Elongation factor 1-beta from Halobacterium salinarum is a small protein of the translation machinery. The site on it was a patch of beta strands and neighbouring loops, and the binder was a 121-residue nanobody.

Target sequence: MSKVAAVLKVMPDSPDIDLDGLEADLSESLPDGAEINGTDTEEVAFGLTALLTTVIVPDDSGGTEAVEDAFGAVDDVESVSVEEVGRL

Starting nanobody: EVQLVESGGGLVKPGGSLRLSCAASGFTYIILGMAWFRQAPGKEREFVSAIFANGSTKYVDSVKGRFTISRDNAKNSLYLQMNSLRAEDTAVYYCAALLLDDSTGEIEVYWGQGTLVTVSS

Modelled complex:
């Protein structure tokens, strides 16, 4: 079964966000068939920290757009952008 | 092209007040945050204050209670109200913006040219 892996950069809307809590909220927001395969953080500027999430979705489920939309609807998220995409 | 232009600097006596302004233009990016930094002669540029997308603010301890950062989204302008000024506040003050290019995902900090604040008797 073909799967797509993507690294999504999630920018919080302030530096005071509990990143562990944000990760949990992102995990709960995942559409069926999608999973988080790993997370990392990247300090950006002004004390803001990006949460980098590696997500895996089935190739035939509309790609990463459903995950991007779900993550974007999570509280405390200012933006979601795709860093990398690749087939598995 | 992104432009950040500071104004409002000048000479003021200790205990006085100044209001700095920063006009931002030339972009259609997402603003993740805007900030004031300052650089005193012979020193490294240091963080002063920031305001973020959700409206929350941060201040370096030495200016808390004396400086107030604010933003007018309609004018794309950033402000720093500086009260109870001290000699150690003397510096060039820089406006900075952390911008996300939604089309490329690139995040960059853009800087203004600076405005000089001198606090002296």
């Amino acid at each position: 079964m073909s799967k797509v892996a993507a690294v999504l950069k999630v920018m919080p809307d302030s530096p005071d966000i509990d990143l562990d809590g944000l990760e949990a909220d992102l995990s709960e927001s995942l559409p069926d068939g999608a999973e988080i395969n790993g997370t990392d953080t990247e300090e950006v500027a002004f004390g803001l920290t990006a949460l980098l999430t590696t997500v895996i979705v089935p190739d035939d489920s509309g790609g990463t757009e459903a995950v991007e939309d779900a993550f974007g609807a999570v509280d405390d998220v200012e933006s979601v952008s795709v860093e990398e995409v690749g087939r598995l | 092209e992104v432009q950040l232009v500071e104004s409002g600097g000048g000479l003021v006596k200790p205990g006085g007040s100044l209001r700095l302004s920063c006009a931002a233009s030339g972009f259609t990016y997402i603003i993740l945050g805007m900030a004031w930094f300052r650089q005193a002669p012979g020193k490294e540029r240091e963080f002063v204050s920031a305001i973020f997308a959700n409206g929350s603010t941060k201040y370096v301890d030495s200016v808390k209670g004396r400086f107030t950062i604010s933003r007018d989204n309609a004018k794309n302008s950033l402000y720093l109200q500086m009260n109870s000024l001290r000699a150690e506040d003397t510096a060039v003050y820089y406006c900075a913006a952390l911008l996300l290019d939604d089309s490329t995902g690139e995040i960059e900090v853009y800087w203004g040219q600076g405005t000089l604040v001198t606090v002296s008797s």

All structures and binding effects described here came from computational prediction, not from experiments. Residues are numbered sequentially along each chain rather than by an antibody scheme.

At the start, the nanobody's A35, F37, F52, A96, L98 and V109 gathered around target F46, while its CDR2 loop met the target loop spanning D13 to D16. Each candidate was built on the current lead, the best design so far, and compared with it.

## Candidate 1: L98N

With L98N, predicted binding held steady versus the starting design. In CDR3, the leucine had rested against target V44, A45 and F46. Asparagine kept the F46 contact, gave up V44 and hydrogen-bonded to the backbone of A45. New polar contacts, here and elsewhere, may have offset the lost packing. The change was not kept.

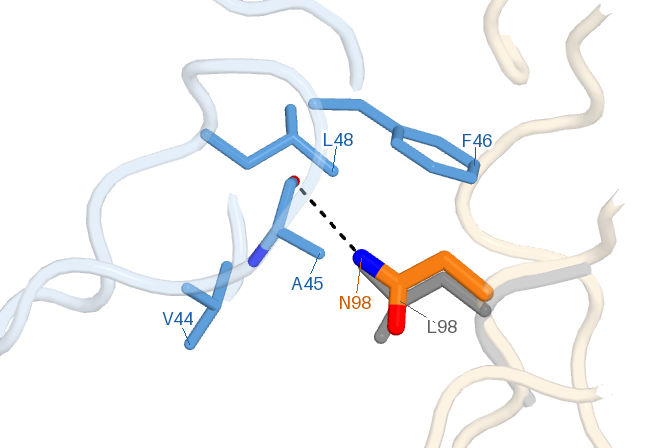
L98N beside target V44, A45, F46 and L48, with the old side chain gray, the new one orange and target residues blue. Each close-up shows one of several predicted models, with close polar atoms joined by dashes; only those that persist from model to model count as bonds in the text.

## Candidate 2: F52Y

F52Y, placed in the starting design, shifted predicted binding favorably. The CDR2 ring still lay against target S14, P15, F46 and L48, and its added hydroxyl reached the backbone of F46. Binder A53 also gained a backbone hydrogen bond with target D13. Tyrosine probably helped by adding a polar anchor without sacrificing packing. This became the current lead.

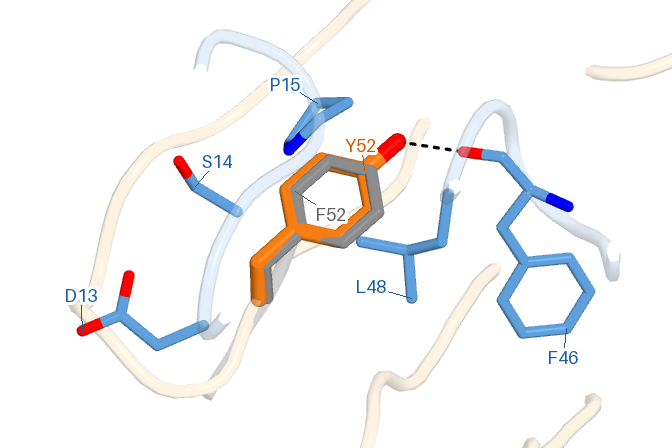
F52Y among target D13, S14, P15, F46 and L48.

## Candidate 3: M34V

M34V was predicted to be binding-neutral. Methionine and valine alike only grazed target F46 from this CDR1 position. Elsewhere, binder I30 met target E78, while binder A53 lost its hydrogen bond with target D13. Methionine stayed.

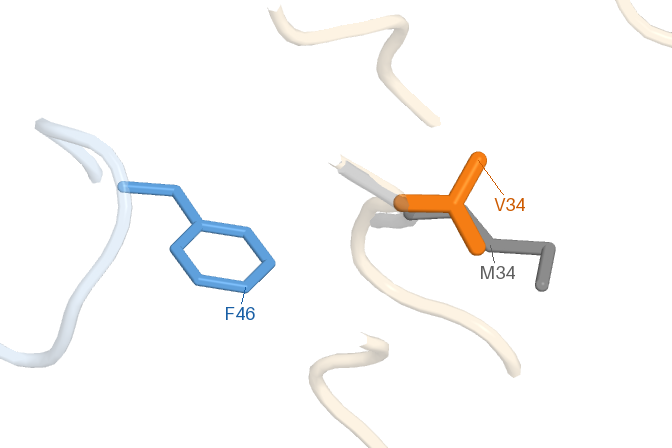
M34V with target F46.

## Candidate 4: L98P

After L98P, the nanobody showed a large loss in predicted affinity. Proline touched target A45 and F46 but not V44. Asparagine had also let go of V44 without penalty, so the likelier cause was proline itself, which restricts the backbone and lacks an amide hydrogen. Contacts gained by binder I30 and G105 did not compensate, and leucine remained.

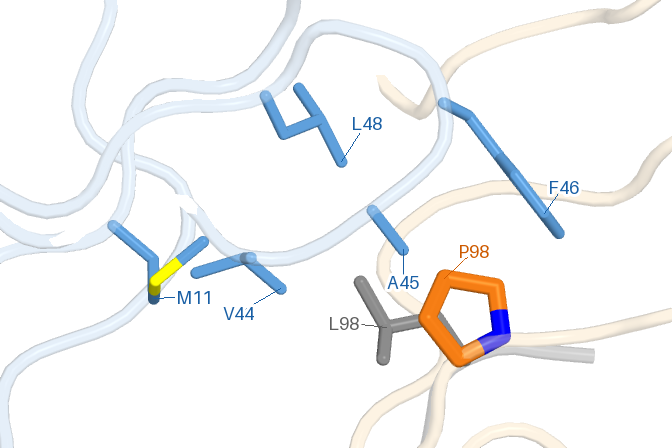
L98P near target M11, V44, A45, F46 and L48.

## Candidate 5: Y29F

The Y29F variant was expected to keep the affinity of the current lead. Neither ring made a lasting target contact from this spot in CDR1, which suggests the hydroxyl mattered little to the interface. The change was set aside.

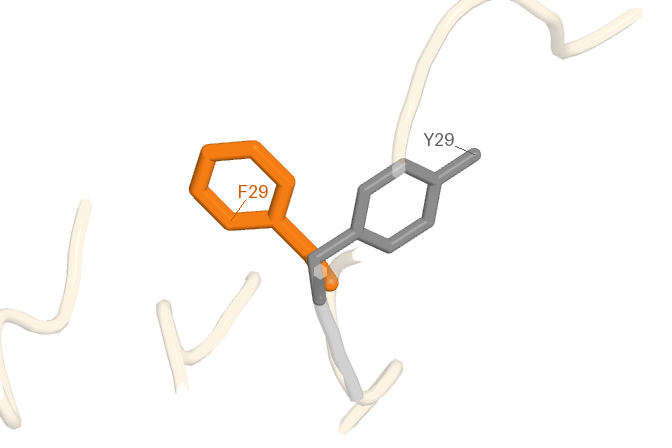
Y29F, with no target residue near enough to draw.

## Candidate 6: A35I

With A35I, modelled binding deteriorated. Isoleucine touched target F46 from CDR1, as alanine had, but binder Y52 and A96 lost their packing against that ring, and binder K58 left target P15. The branched side chain probably crowded a pocket that already fitted. Alanine was retained.

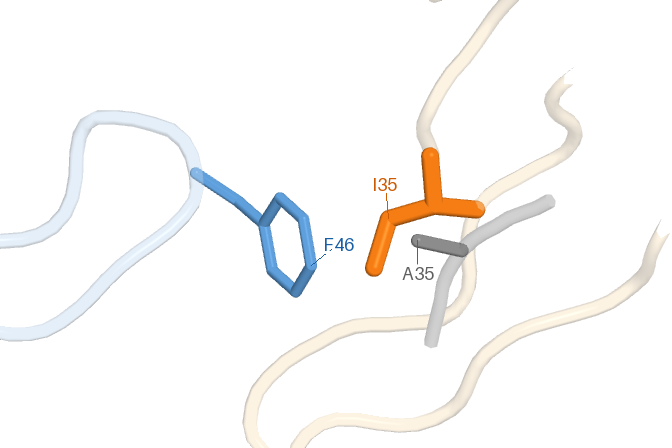
A35I with target F46.

## Candidate 7: N54Y

N54Y, placed in the current lead, shifted predicted binding sharply for the worse. In CDR2, asparagine had nestled against target D13, shared a backbone hydrogen bond with it and bonded to target S14. Tyrosine merely brushed target D13 and E78.

The effect spread: binder A53 lost its hydrogen bond with target D13, and binder K58 lost both target P15 and its salt bridge to D16. The bulky ring seems to have pushed the two loops apart, and it was dropped.

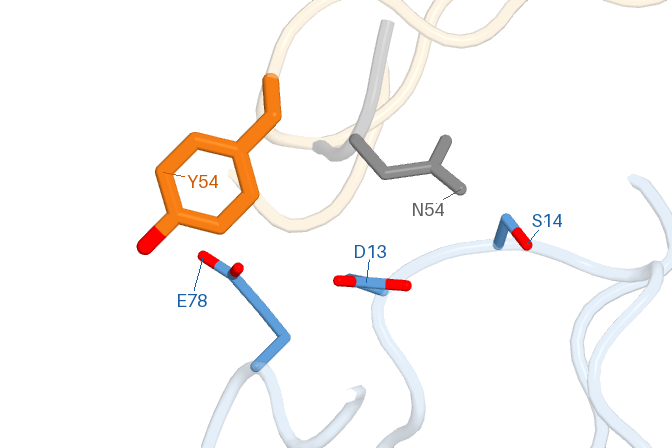
N54Y near target D13, S14 and E78.

## Candidate 8: Y52F and A53S

Together, Y52F and A53S were a loss for predicted binding. Phenylalanine preserved the ring contacts but could not hydrogen-bond to the backbone of target F46. Serine gained a hydrogen bond to target E78, while its backbone bond with target D13 disappeared. Undoing the earlier tyrosine gain plausibly contributed, though serine's share could not be separated. Neither was kept.

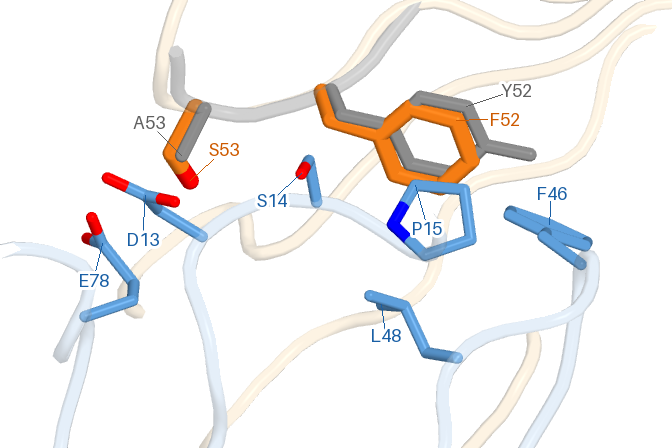
Y52F and A53S with target D13, S14, P15, F46, L48 and E78.

## Candidate 9: D101I

After D101I, the nanobody showed a gain in computed affinity. Neither residue at this CDR3 position held a stable target contact, although binder I107 newly leaned on target K9. The contacts do not clearly explain the gain. Removing a negative charge may have suited this acidic target, or the loop may have settled differently. The variant became the current lead.

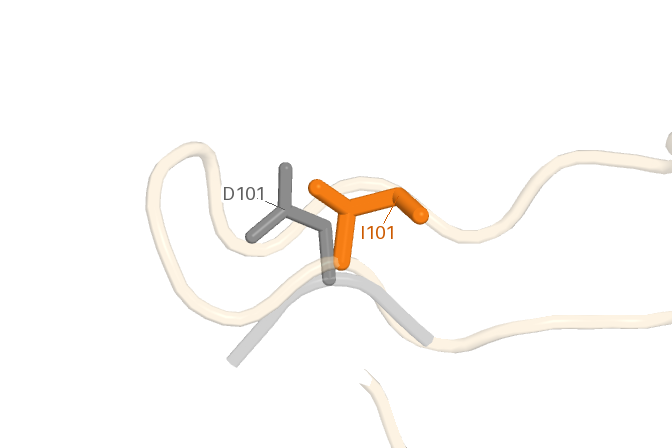
D101I, with no target residue within drawing range.

## Candidate 10: L32N

The L32N variant was predicted to lose affinity. The CDR1 leucine had lain across target M11 and E78. Asparagine kept M11, lost E78 and hydrogen-bonded to target S79. Even with added contacts from binder I30 and N54, a polar amide was apparently a poor substitute for a hydrophobic side chain beside methionine. Leucine stayed.

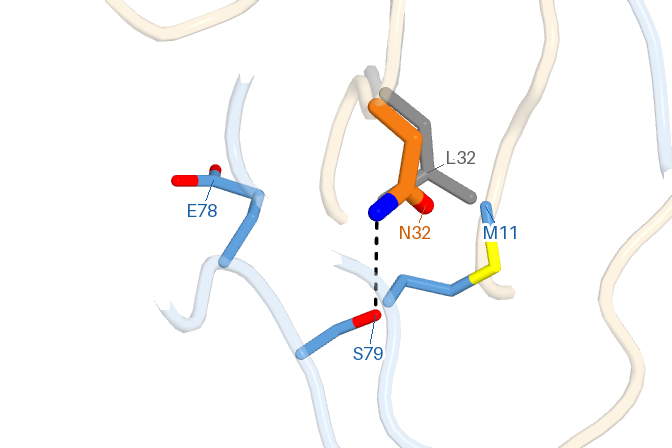
L32N beside target M11, E78 and S79.

## Candidate 11: L100N

With L100N, modelled binding held steady versus the current lead. Leucine had only skimmed target S79 and S81 from CDR3, whereas asparagine sat against S79 and hydrogen-bonded to it. That bond may only have repaid the cost of taking polar groups out of water. The change was not carried forward.

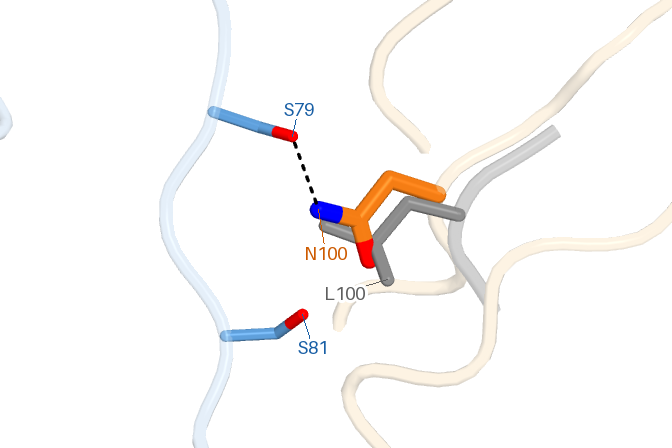
L100N near target S79 and S81.

## Candidate 12: A53G and A97F

A53G and A97F, placed together in the current lead, shifted predicted binding favorably. Glycine in CDR2 kept the backbone hydrogen bond with target D13 but shed alanine's packing against D13 and E78. In CDR3, phenylalanine made only glancing contact with target F46, like the alanine before it, and binder I107 lost target K9. These contacts do not explain the improvement, and neither change can be credited alone. Both entered the current lead.

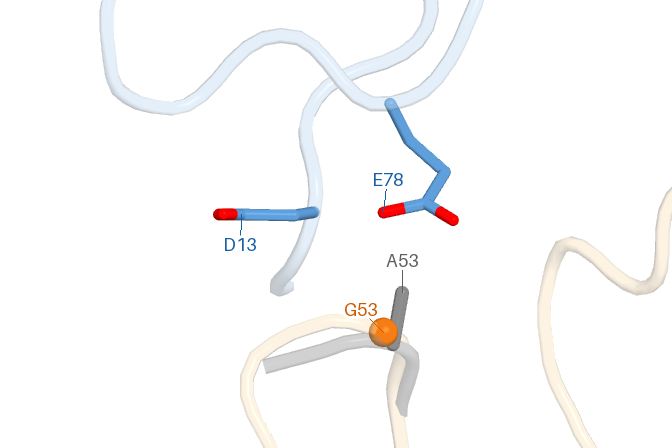
A53G with target D13 and E78.

## Candidate 13: G33A

G33A was binding-neutral in the prediction. The added methyl group in CDR1 turned a faint touch on target F46 into real packing, and binder L100 and I107 picked up target S81 and K9, respectively. The extra contact brought no evident advantage, so glycine remained.

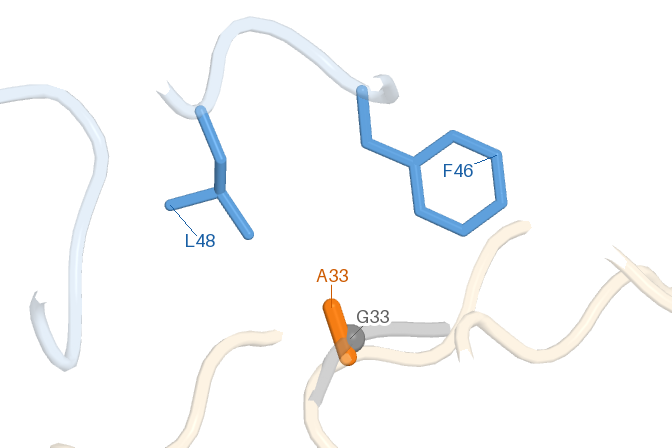
G33A near target F46 and L48.

## Candidate 14: A35L and N54H

After A35L and N54H, the nanobody showed a large loss in predicted affinity. Binder A35 had lined the pocket for target F46, and N54 had held target D13. The variant could not be placed reliably on the target, so its contacts were unknown. Crowding would fit the earlier results at both positions, but either change or both could have been responsible. Both were discarded.

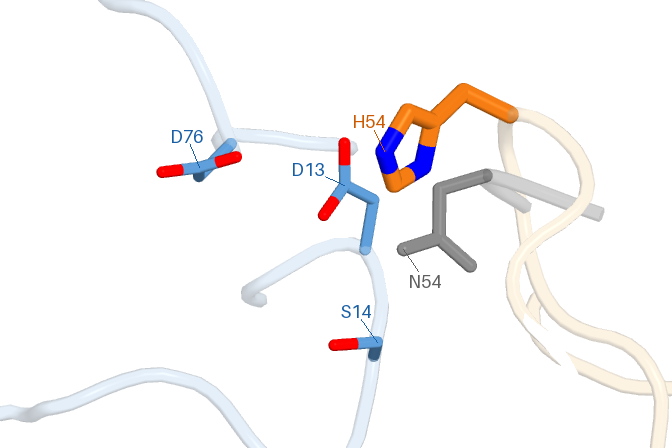
N54H with target D13, S14 and D76.

## Candidate 15: T28S and E106R

The variant carrying T28S and E106R gained slightly in predicted affinity. Neither position, in CDR1 and CDR3 respectively, engaged the target consistently before or after. However, the backbone of binder G105 gained a hydrogen bond to target K9, and binder I107 reached target V44. The charge reversal might have suited the acidic target, but it was not tested alone. Both changes were kept.

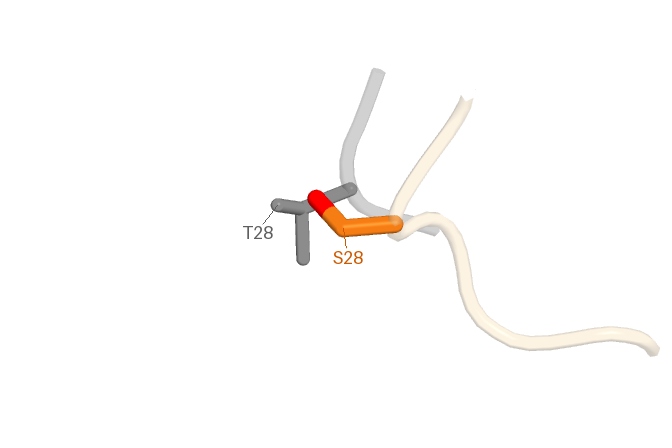
T28S, with no target residue close enough to show.

## What this target wants

The best design overall was candidate 15, which combined T28S, F52Y, A53G, A97F, D101I and E106R. Its predicted binding was far better than the starting design's, and its interface was modelled with confidence.

Final nanobody: EVQLVESGGGLVKPGGSLRLSCAASGFSYIILGMAWFRQAPGKEREFVSAIYGNGSTKYVDSVKGRFTISRDNAKNSLYLQMNSLRAEDTAVYYCAFLLLIDSTGRIEVYWGQGTLVTVSS

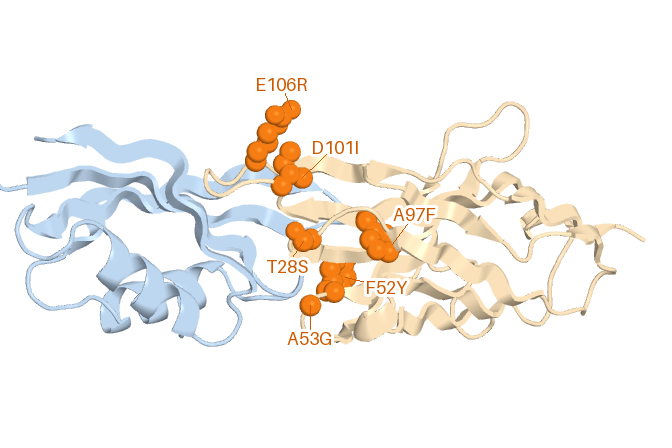
The final complex, with the target pale blue, the nanobody pale orange and side chains that differ from the start as orange spheres.

The predictions favored a hydrophobic pocket around target F46, built from binder A35, F37, Y52, A96, L98 and V109. Position 35 did best small, and position 52 as tyrosine, offering both a ring and a hydrogen bond. Position 98 tolerated asparagine. Beside the pocket, hydrophobic L32 and I107 covered target M11.

Polar contacts completed the modelled interface. Compact G53 and N54 bonded backbone to backbone with target D13, positively charged K58 paired with target D16, and the backbones of S103 and G105 held target V82 and K9. Designs with fewer acidic CDR3 residues also fared better, though charge was only a possible reason.

On the nanobody, the predictions argued against extra bulk at 35 or 54, proline at 98 and asparagine at 32. An added hydrogen bond looked most useful when it left the existing packing intact.